Interviewer: The target is a bacterial aspartyl protease, possibly just one domain of it: MGMTYVHMKMGRSGNGTQMRTLKFLVDSGALYTVAPAKTLKSLGVKPHSTRVFTLANGETIKRNVGDALFSYQGQKGSSPVIFGEAGDSSLLGTVTLETLGFILDPLARELKTLPMTLVGLR
The starting binder is an antibody Fv, numbered sequentially along each chain: VH: EVQLVESGGNLVQPGGSLRLSCEVSGFTIKDYAMSWVRQAPGQGLEWLSIIFRSGETEYAESVKDRFTISRPDSKNTLYLQMNSLRAEDTGTYFCARDDETRGIDMDVWGQGTTVTVSS VL: DIQMTQSPSSLSASVGDRVTITCQASQDINRMLNWYQQKPGKAPKLLIYGASNLHTGVSSKFSGSGSGTHFTLTISSLQPEDIATYYCQQYLMLPYSFGGGTKVEIK

The predicted pose of the binder on its target:
């Protein structure tokens, strides 16, 4: 499957907060969204915790984690975001997608709304 | 063949209005994001506005509240409505296509149309 | 907002010279950088996208490198048809922003 990118607004949680439109690589293998730490800080997103990740070579890294407000095609929602450091890609993770009610269509290379159809429970 | 052609550039007085057009061929305009970029005489490039596939829009602060980008569904044409024009709006205006899904932004440009704002 | 700083602002080189143009971003843009060529009186033409990927139909004498905040465009062997102004542009975050340009001439 080819690469899929989306433009998505990101900002600090709260009403009327400043938002910036960033281009994210959609990564269905990533749980959490990664965005540049400097951008998150400039928007006023504050870290609330740190997570430890183990790299393929066995080394560990730490990254700050916060919560950011995301907006796409009229849908808004807050989700966890990892403060990316130099060399980290800007990735859109599954928690953010599902929070906004979207799923990746890899053939069309676009986000589609999740089906909300309730069909007979069988 | 993909082609973008701008038109509507003219000489106008400060405070005046002008509408630029960008006719596209070789693709369906609504399947891409579209941007306007300008270049003052002898100067560099300045991004002005974008309309995304979703129809959402964004503007540079220098033109926010004065310029309006639009893309009527019944036409294969991008528009830029420019109001309250100033001398610093003088320049060549380009439209450009963004391939949102491939991440190749501004991959095709028009030839430009010239706007002159002077008393 | 992300500021893009290009250097040099102009350069003169001989036919056949290897030319390197640099671009620096005010914050980490990963590899989200394009290079454009603009010949006098013409629209910009995309050369390189994603810092290092050659756009369709562009000569392999152009190459791009870098990530993060420092990027380069290289012309392996300068020819008269390469006389132009070259621009870098970031596309990580709106507003999109361009470098100030590098005017390339033949001495």
């Amino acid at each position: 499957m080819g690469m899929t990118y989306v433009h998505m607004k990101m900002g600090r949680s709260g009403n009327g907060t400043q938002m910036r439109t960033l281009k994210f690589l959609v990564d269905s293998g990533a749980l959490y969204t990664v965005a540049p730490a400097k951008t998150l800080k400039s928007l006023g997103v504050k870290p609330h915790s740190t997570r430890v990740f183990t790299l393929a070579n066995g080394e560990t890294i730490k990254r700050n984690v916060g919560d950011a407000l995301f907006s796409y095609q009229g849908q808004k929602g807050s989700s966890p975001v990892i403060f990316g450091e130099a060399g980290d890609s800007s990735l859109l993770g599954t928690v953010t997608l599902e929070t906004l009610g979207f799923i990746l269509d890899p053939l069309a290379r676009e986000l589609k709304t999740l089906p909300m159809t309730l069909v007979g429970l069988r | 063949e993909v082609q973008l052609v701008e038109s509507g550039g003219n000489l106008v007085q400060p405070g005046g209005s002008l509408r630029l057009s960008c006719e596209v061929s070789g693709f369906t305009i609504k399947d891409y994001a579209m941007s306007w970029v300008r270049q003052a005489p002898g100067q560099g490039l300045e991004w002005l506005s974008i309309i995304f596939r979703s129809g959402e829009t964004e503007y540079a602060e220098s033109v926010k509240d004065r310029f309006t980008i639009s893309r009527p569904d019944s036409k294969n044409t991008l528009y830029l409505q420019m109001n309250s024009l100033r001398a610093e709006d003088t320049g060549t205006y380009f439209c450009a296509r963004d391939d949102e899904t491939r991440g190749i932004d501004m991959d095709v440009w028009g030839q430009g149309t010239t706007v002159t704002v002077s008393s | 907002d992300i500021q893009m700083t290009q250097s040099p602002s102009s350069l003169s080189a001989s036919v056949g010279d290897r030319v390197t143009i640099t671009c620096q971003a005010s914050q980490d843009i990963n590899r989200m950088l394009n290079w454009y060529q603009q010949k006098p009186g013409k629209a910009p033409k995309l050369l390189i996208y994603g810092a290092s990927n050659l756009h369709t139909g562009v000569s392999s004498k152009f190459s791009g490198s870098g990530s993060g905040t420092h990027f380069t465009l290289t012309i392996s062997s300068l020819q008269p048809e390469d006389i132009a102004t070259y621009y870098c542009q970031q596309y990580l975050m709106l507003p999109y922003s361009f470098g100030g340009g590098t005017k390339v001439e033949i001495k």
Where do they meet?

Designer: Mainly on target strands carrying Y5, H7, R20 through K23, R109 and E110, flanked by loops and by helical K38 and T39. Plausible as they seem, all structures and binding effects here are computed, not measured.

Interviewer: Each mutant is compared with the incumbent, the best design so far. What does light-chain L94->N do?

Designer: It is predicted to destabilize the complex greatly. This CDR-L3 leucine packs against target T21, and their backbones hydrogen-bond. Asparagine yields no reliable pose, suggesting that the leucine's packing matters.

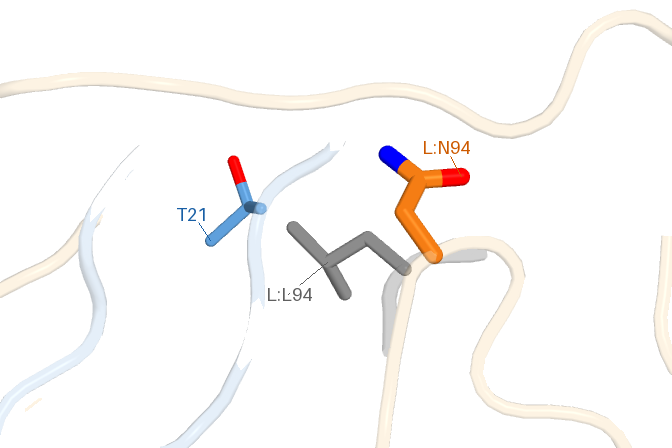
Light-chain L94->N beside T21, with the old side chain gray, the new orange and target residues blue. Throughout, dashed lines are the polar contacts of just the one model drawn; only those that persist from model to model count as bonds in the text.

Interviewer: And heavy-chain R53->L?

Designer: The modelled interaction gets much weaker. In CDR-H2, R53 forms a salt bridge with target E110. Leucine has no charge to offer, and the binder's placement becomes uncertain.

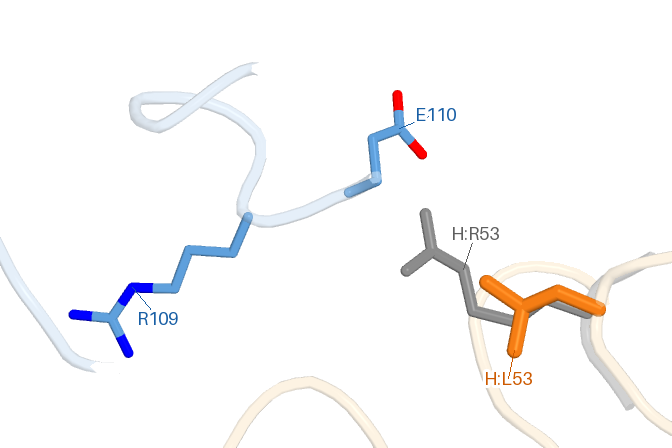
Heavy-chain R53->L, overlaid on the earlier pose, near target R109 and E110.

Interviewer: What about the polar option, heavy-chain R53->T?

Designer: That mutant is also predicted to bind far worse. No dependable pose emerges, and threonine presumably lacks the reach and charge to engage target E110.

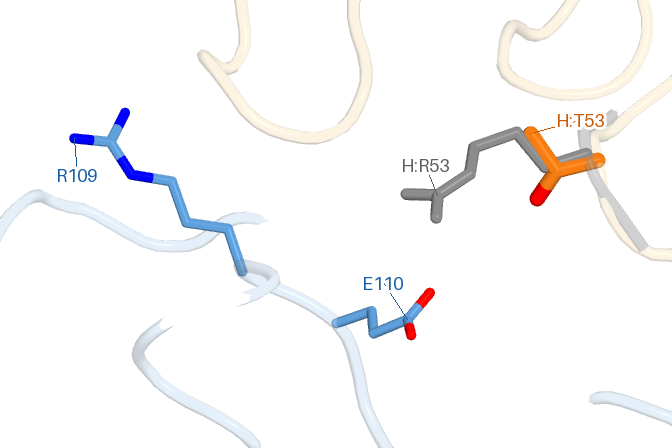
Heavy-chain R53->T, overlaid on the earlier pose, near target R109 and E110.

Interviewer: How does light-chain M93->E fare?

Designer: It is predicted to destabilize the complex severely. The CDR-L3 methionine lies against target R20 and L22. Glutamate leaves the pose unresolved, perhaps because burying a charge beside L22 is costly.

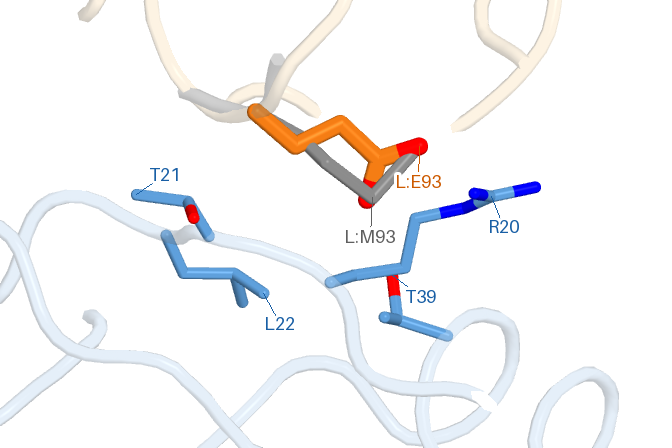
Light-chain M93->E, overlaid on the earlier pose, near target R20, T21, L22 and T39.

Interviewer: And light-chain L94->K?

Designer: Predicted binding is far worse, with no convincing pose. Lysine probably replaces leucine's packing on target T21 poorly, and it brings positive charge to an already basic strand.

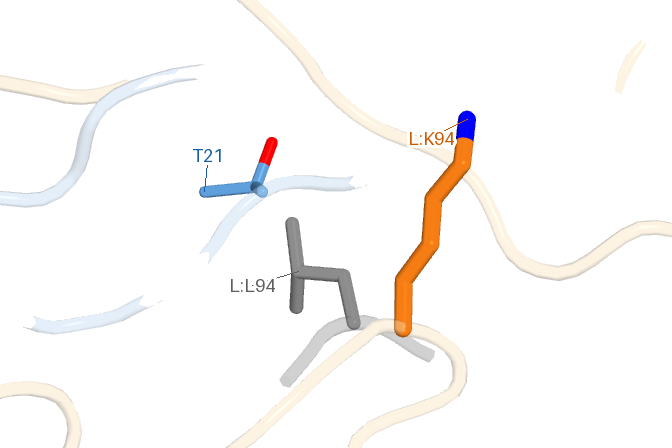
Light-chain L94->K beside target T21.

Interviewer: What happens with heavy-chain R102->L + light-chain D28->F + light-chain L94->E?

Designer: The modelled interaction gets weaker. E94 forms a salt bridge with target R20 but loses the packing on T21, and light-chain Y96 loses its hydrogen bond to H7. F28 in CDR-L1 settles against target A86, while position 102 in CDR-H3 still only grazes the target. No single substitution can be blamed.

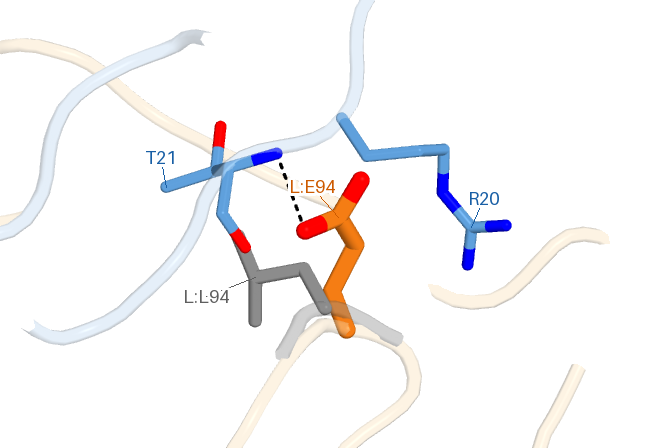
Light-chain L94->E beside target R20 and T21.

Interviewer: What about heavy-chain E56->D?

Designer: It is predicted to stabilize the complex and becomes the incumbent. This CDR-H2 glutamate brushes target Q73 and G74, and the shorter aspartate brushes only Q73. Those contacts don't explain the gain.

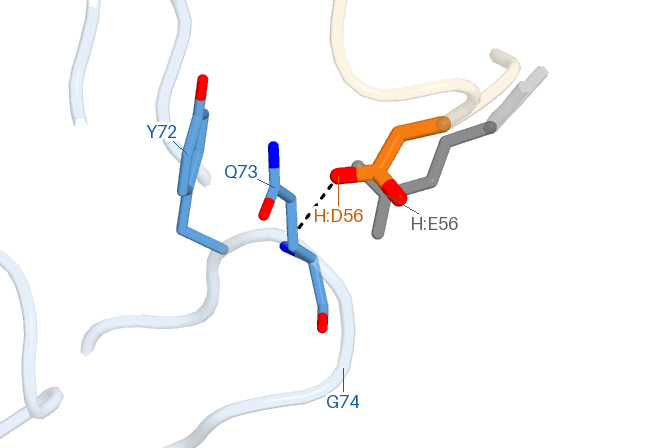
Heavy-chain E56->D near target Y72, Q73 and G74.

Interviewer: And heavy-chain G103->F?

Designer: The mutant is predicted to bind better, so it carries forward. The CDR-H3 glycine offers a backbone hydrogen bond to target K23, whereas phenylalanine packs against Y5. Heavy-chain R102 takes over the K23 bond, and T101 gains hydrogen bonds to target R109. The ring plausibly fills space and settles the loop.

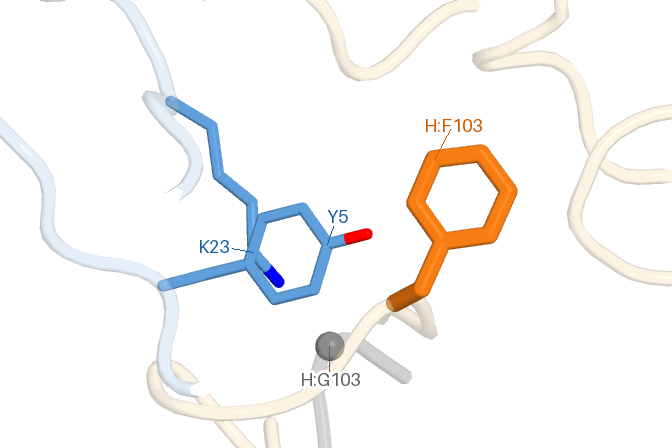
Heavy-chain G103->F beside target Y5 and K23.

Interviewer: What does heavy-chain D56->K do?

Designer: The modelled interaction gets much weaker. Lysine makes no lasting target contact, and heavy-chain T101 loses its hydrogen bonds to R109. The charge reversal may suit this largely basic site poorly, though the evidence is indirect.

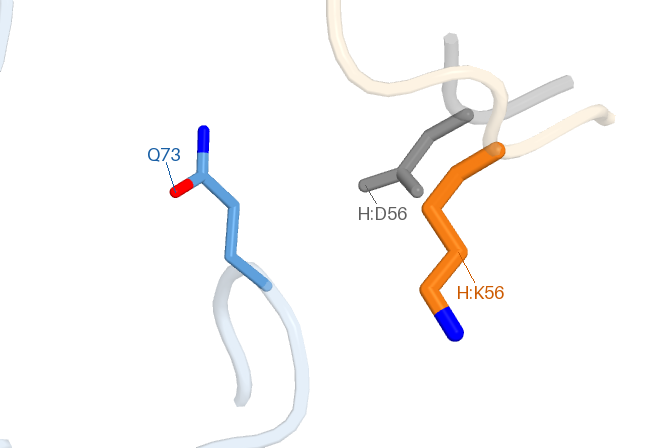
Heavy-chain D56->K near target Q73.

Interviewer: And light-chain L92->Y?

Designer: A large destabilization is predicted. Both side chains touch target P36, but tyrosine loses this CDR-L3 position's backbone pairing with K23. Heavy-chain contacts with target R109 suffer too, so the bulkier ring may displace the binder.

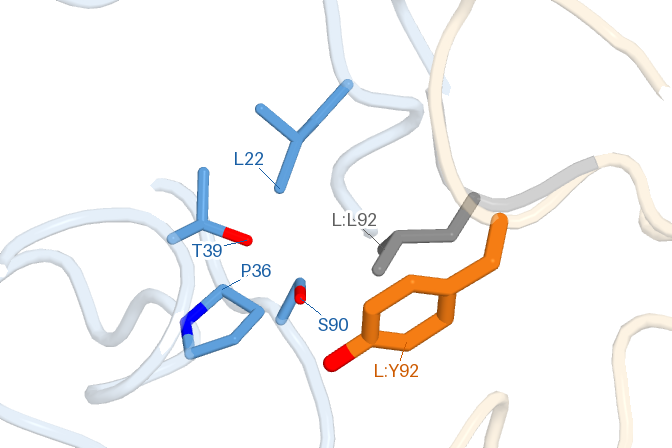
Light-chain L92->Y among target L22, P36, T39 and S90.

Interviewer: How about heavy-chain T101->E?

Designer: It is predicted to bind far worse. Threonine pairs its backbone with target Y5 and both packs against and hydrogen-bonds to R109. Glutamate only skims M3 and R109, and salt bridges gained elsewhere don't compensate. A compact residue seems to fit better than a complementary charge.

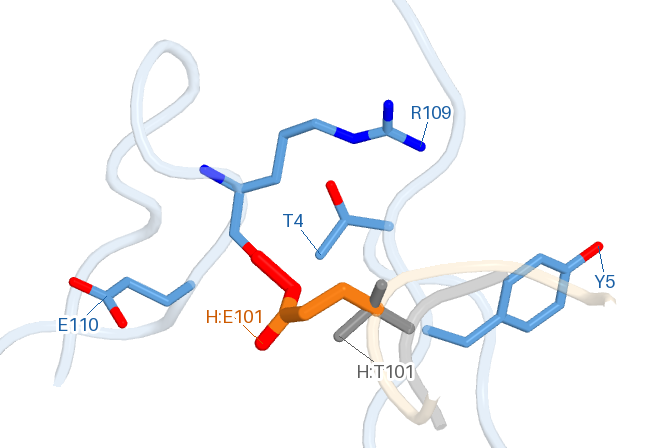
Heavy-chain T101->E near target T4, Y5, R109 and E110.

Interviewer: And heavy-chain R102->M?

Designer: The modelled interaction is essentially unchanged, and the incumbent stays. Methionine keeps the backbone bond to target K23 and the packing on R109. Removing the like charge beside R109 brings no evident benefit.

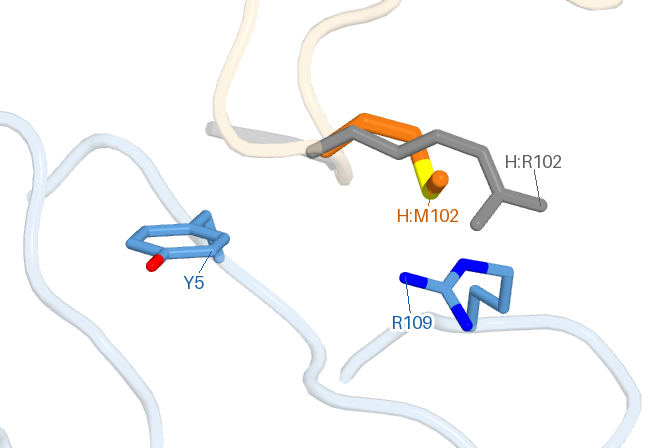
Heavy-chain R102->M near target Y5 and R109.

Interviewer: What comes of light-chain Y91->E?

Designer: It is predicted to destabilize the complex. This CDR-L3 position trades packing on target K23 for a salt bridge with it, but CDR-H3 loses hydrogen bonds to Y5, R109 and K23. That disturbance may outweigh the new charge pair.

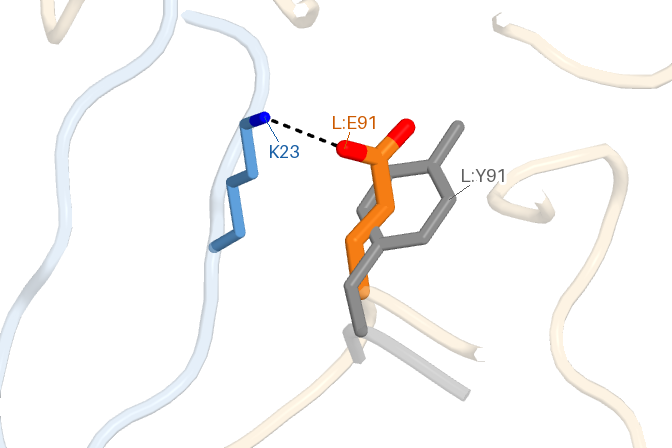
Light-chain Y91->E beside target K23.

Interviewer: And heavy-chain F52->L + heavy-chain T101->P + light-chain Y91->M?

Designer: The modelled interaction gets stronger, making this the incumbent. L52 in CDR-H2 still packs on target H7. P101 gives up the hydrogen bonds to R109 but keeps that packing and the backbone pairing with Y5, perhaps stiffening the loop. M91 hardly touches K23. Elsewhere, heavy-chain R53 regains its salt bridge with E110, S54 meets Y72 and E100 hydrogen-bonds to H7. The credit belongs to the set.

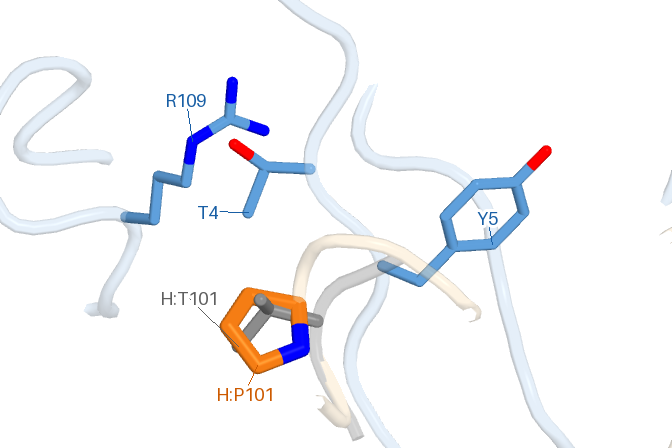
Heavy-chain T101->P near target T4, Y5 and R109.

Interviewer: What about heavy-chain E58->H?

Designer: Predicted binding is much worse. The CDR-H2 glutamate hydrogen-bonds to target T21, whereas histidine merely rests against it, and CDR-L1 loses bonds to K38 and G87. The carboxylate may help position the whole binder.

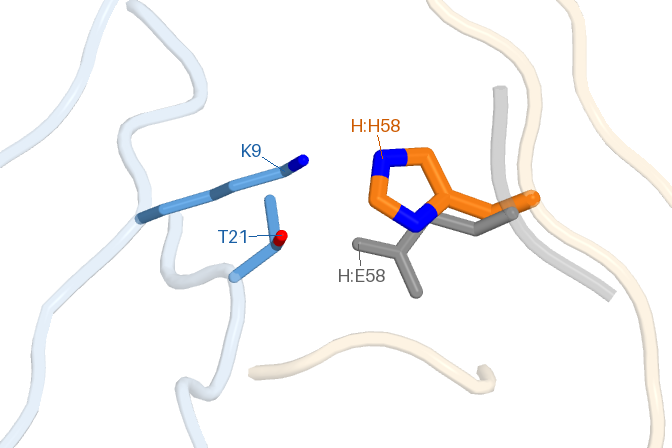
Heavy-chain E58->H near target K9 and T21.

Interviewer: And heavy-chain R53->Y?

Designer: It is predicted to destabilize the complex greatly. Arginine here pairs with target E110 and hydrogen-bonds to the backbone of A108 and R109. Tyrosine only grazes Y72 and Q73, and CDR-H3 loses packing on R109 and K23. Bulk apparently cannot replace arginine's charge and hydrogen-bond donors.

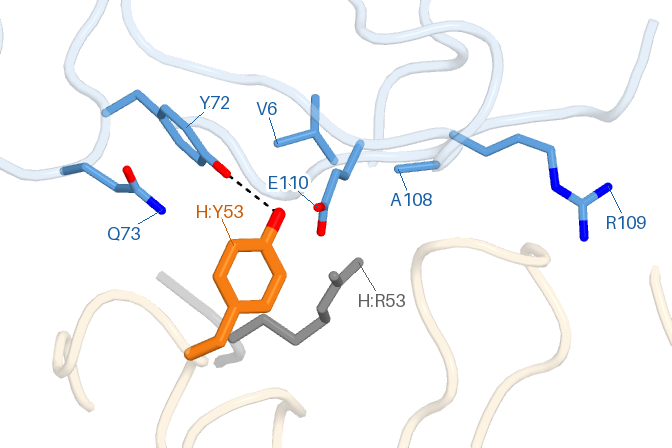
Heavy-chain R53->Y among target V6, Y72, Q73, A108, R109 and E110.

Interviewer: What about heavy-chain S54->Q + heavy-chain F103->Y + light-chain L94->A?

Designer: The modelled interaction gets far weaker. Q54 in CDR-H2 adds a hydrogen bond to the target's H7 backbone, and Y103 packs much as phenylalanine does. A94 loses both packing and backbone pairing with T21. That fits the other mutants at 94, although this combination doesn't isolate it.

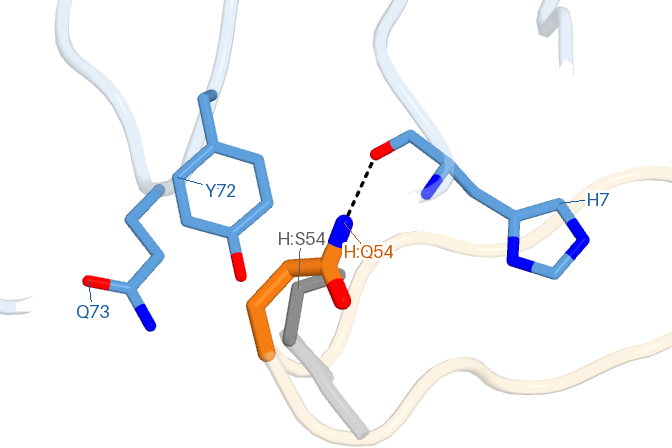
Heavy-chain S54->Q near target H7, Y72 and Q73.

Interviewer: Which design comes out best overall?

Designer: The one with heavy-chain F52->L + E56->D + T101->P + G103->F and light-chain Y91->M. It has a confidently modelled interface and is predicted to bind far better than the start.
Its sequence is: VH: EVQLVESGGNLVQPGGSLRLSCEVSGFTIKDYAMSWVRQAPGQGLEWLSIILRSGDTEYAESVKDRFTISRPDSKNTLYLQMNSLRAEDTGTYFCARDDEPRFIDMDVWGQGTTVTVSS VL: DIQMTQSPSSLSASVGDRVTITCQASQDINRMLNWYQQKPGKAPKLLIYGASNLHTGVSSKFSGSGSGTHFTLTISSLQPEDIATYYCQQMLMLPYSFGGGTKVEIK

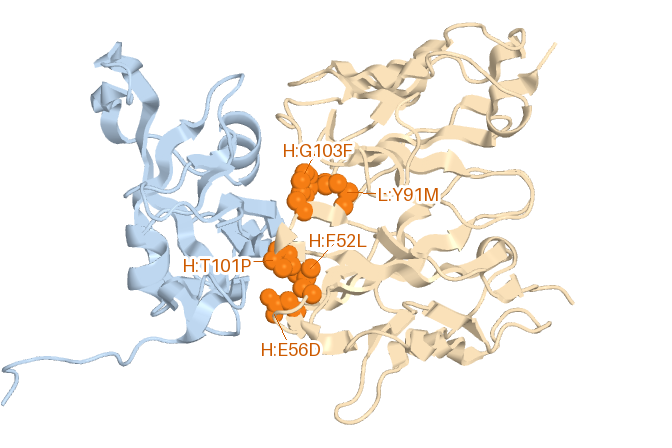
The final complex, target pale blue and binder pale orange, with side chains that differ from the start as orange spheres.

Interviewer: So what does this target want from a binder?

Designer: The predictions favor CDR-L3 backbone pairing with target T21 and K23, supported by the nonpolar light-chain L92, M93 and L94. In CDR-H2, they favor heavy-chain R53 reaching E110 and the nearby backbone, E58 hydrogen-bonding to T21, and aspartate at 56. In CDR-H3, they favor a compact residue at 101, against R109, and phenylalanine at 103, against Y5. Position 102 tolerates methionine.

They disfavor polar or charged replacements at light-chain 93 and 94, tyrosine at light-chain 92, lysine at heavy-chain 56, and losing heavy-chain R53 or E58. Adding an acid simply because a target lysine or arginine is nearby does not pay in these mutants, where it tends to cost packing and backbone hydrogen bonds.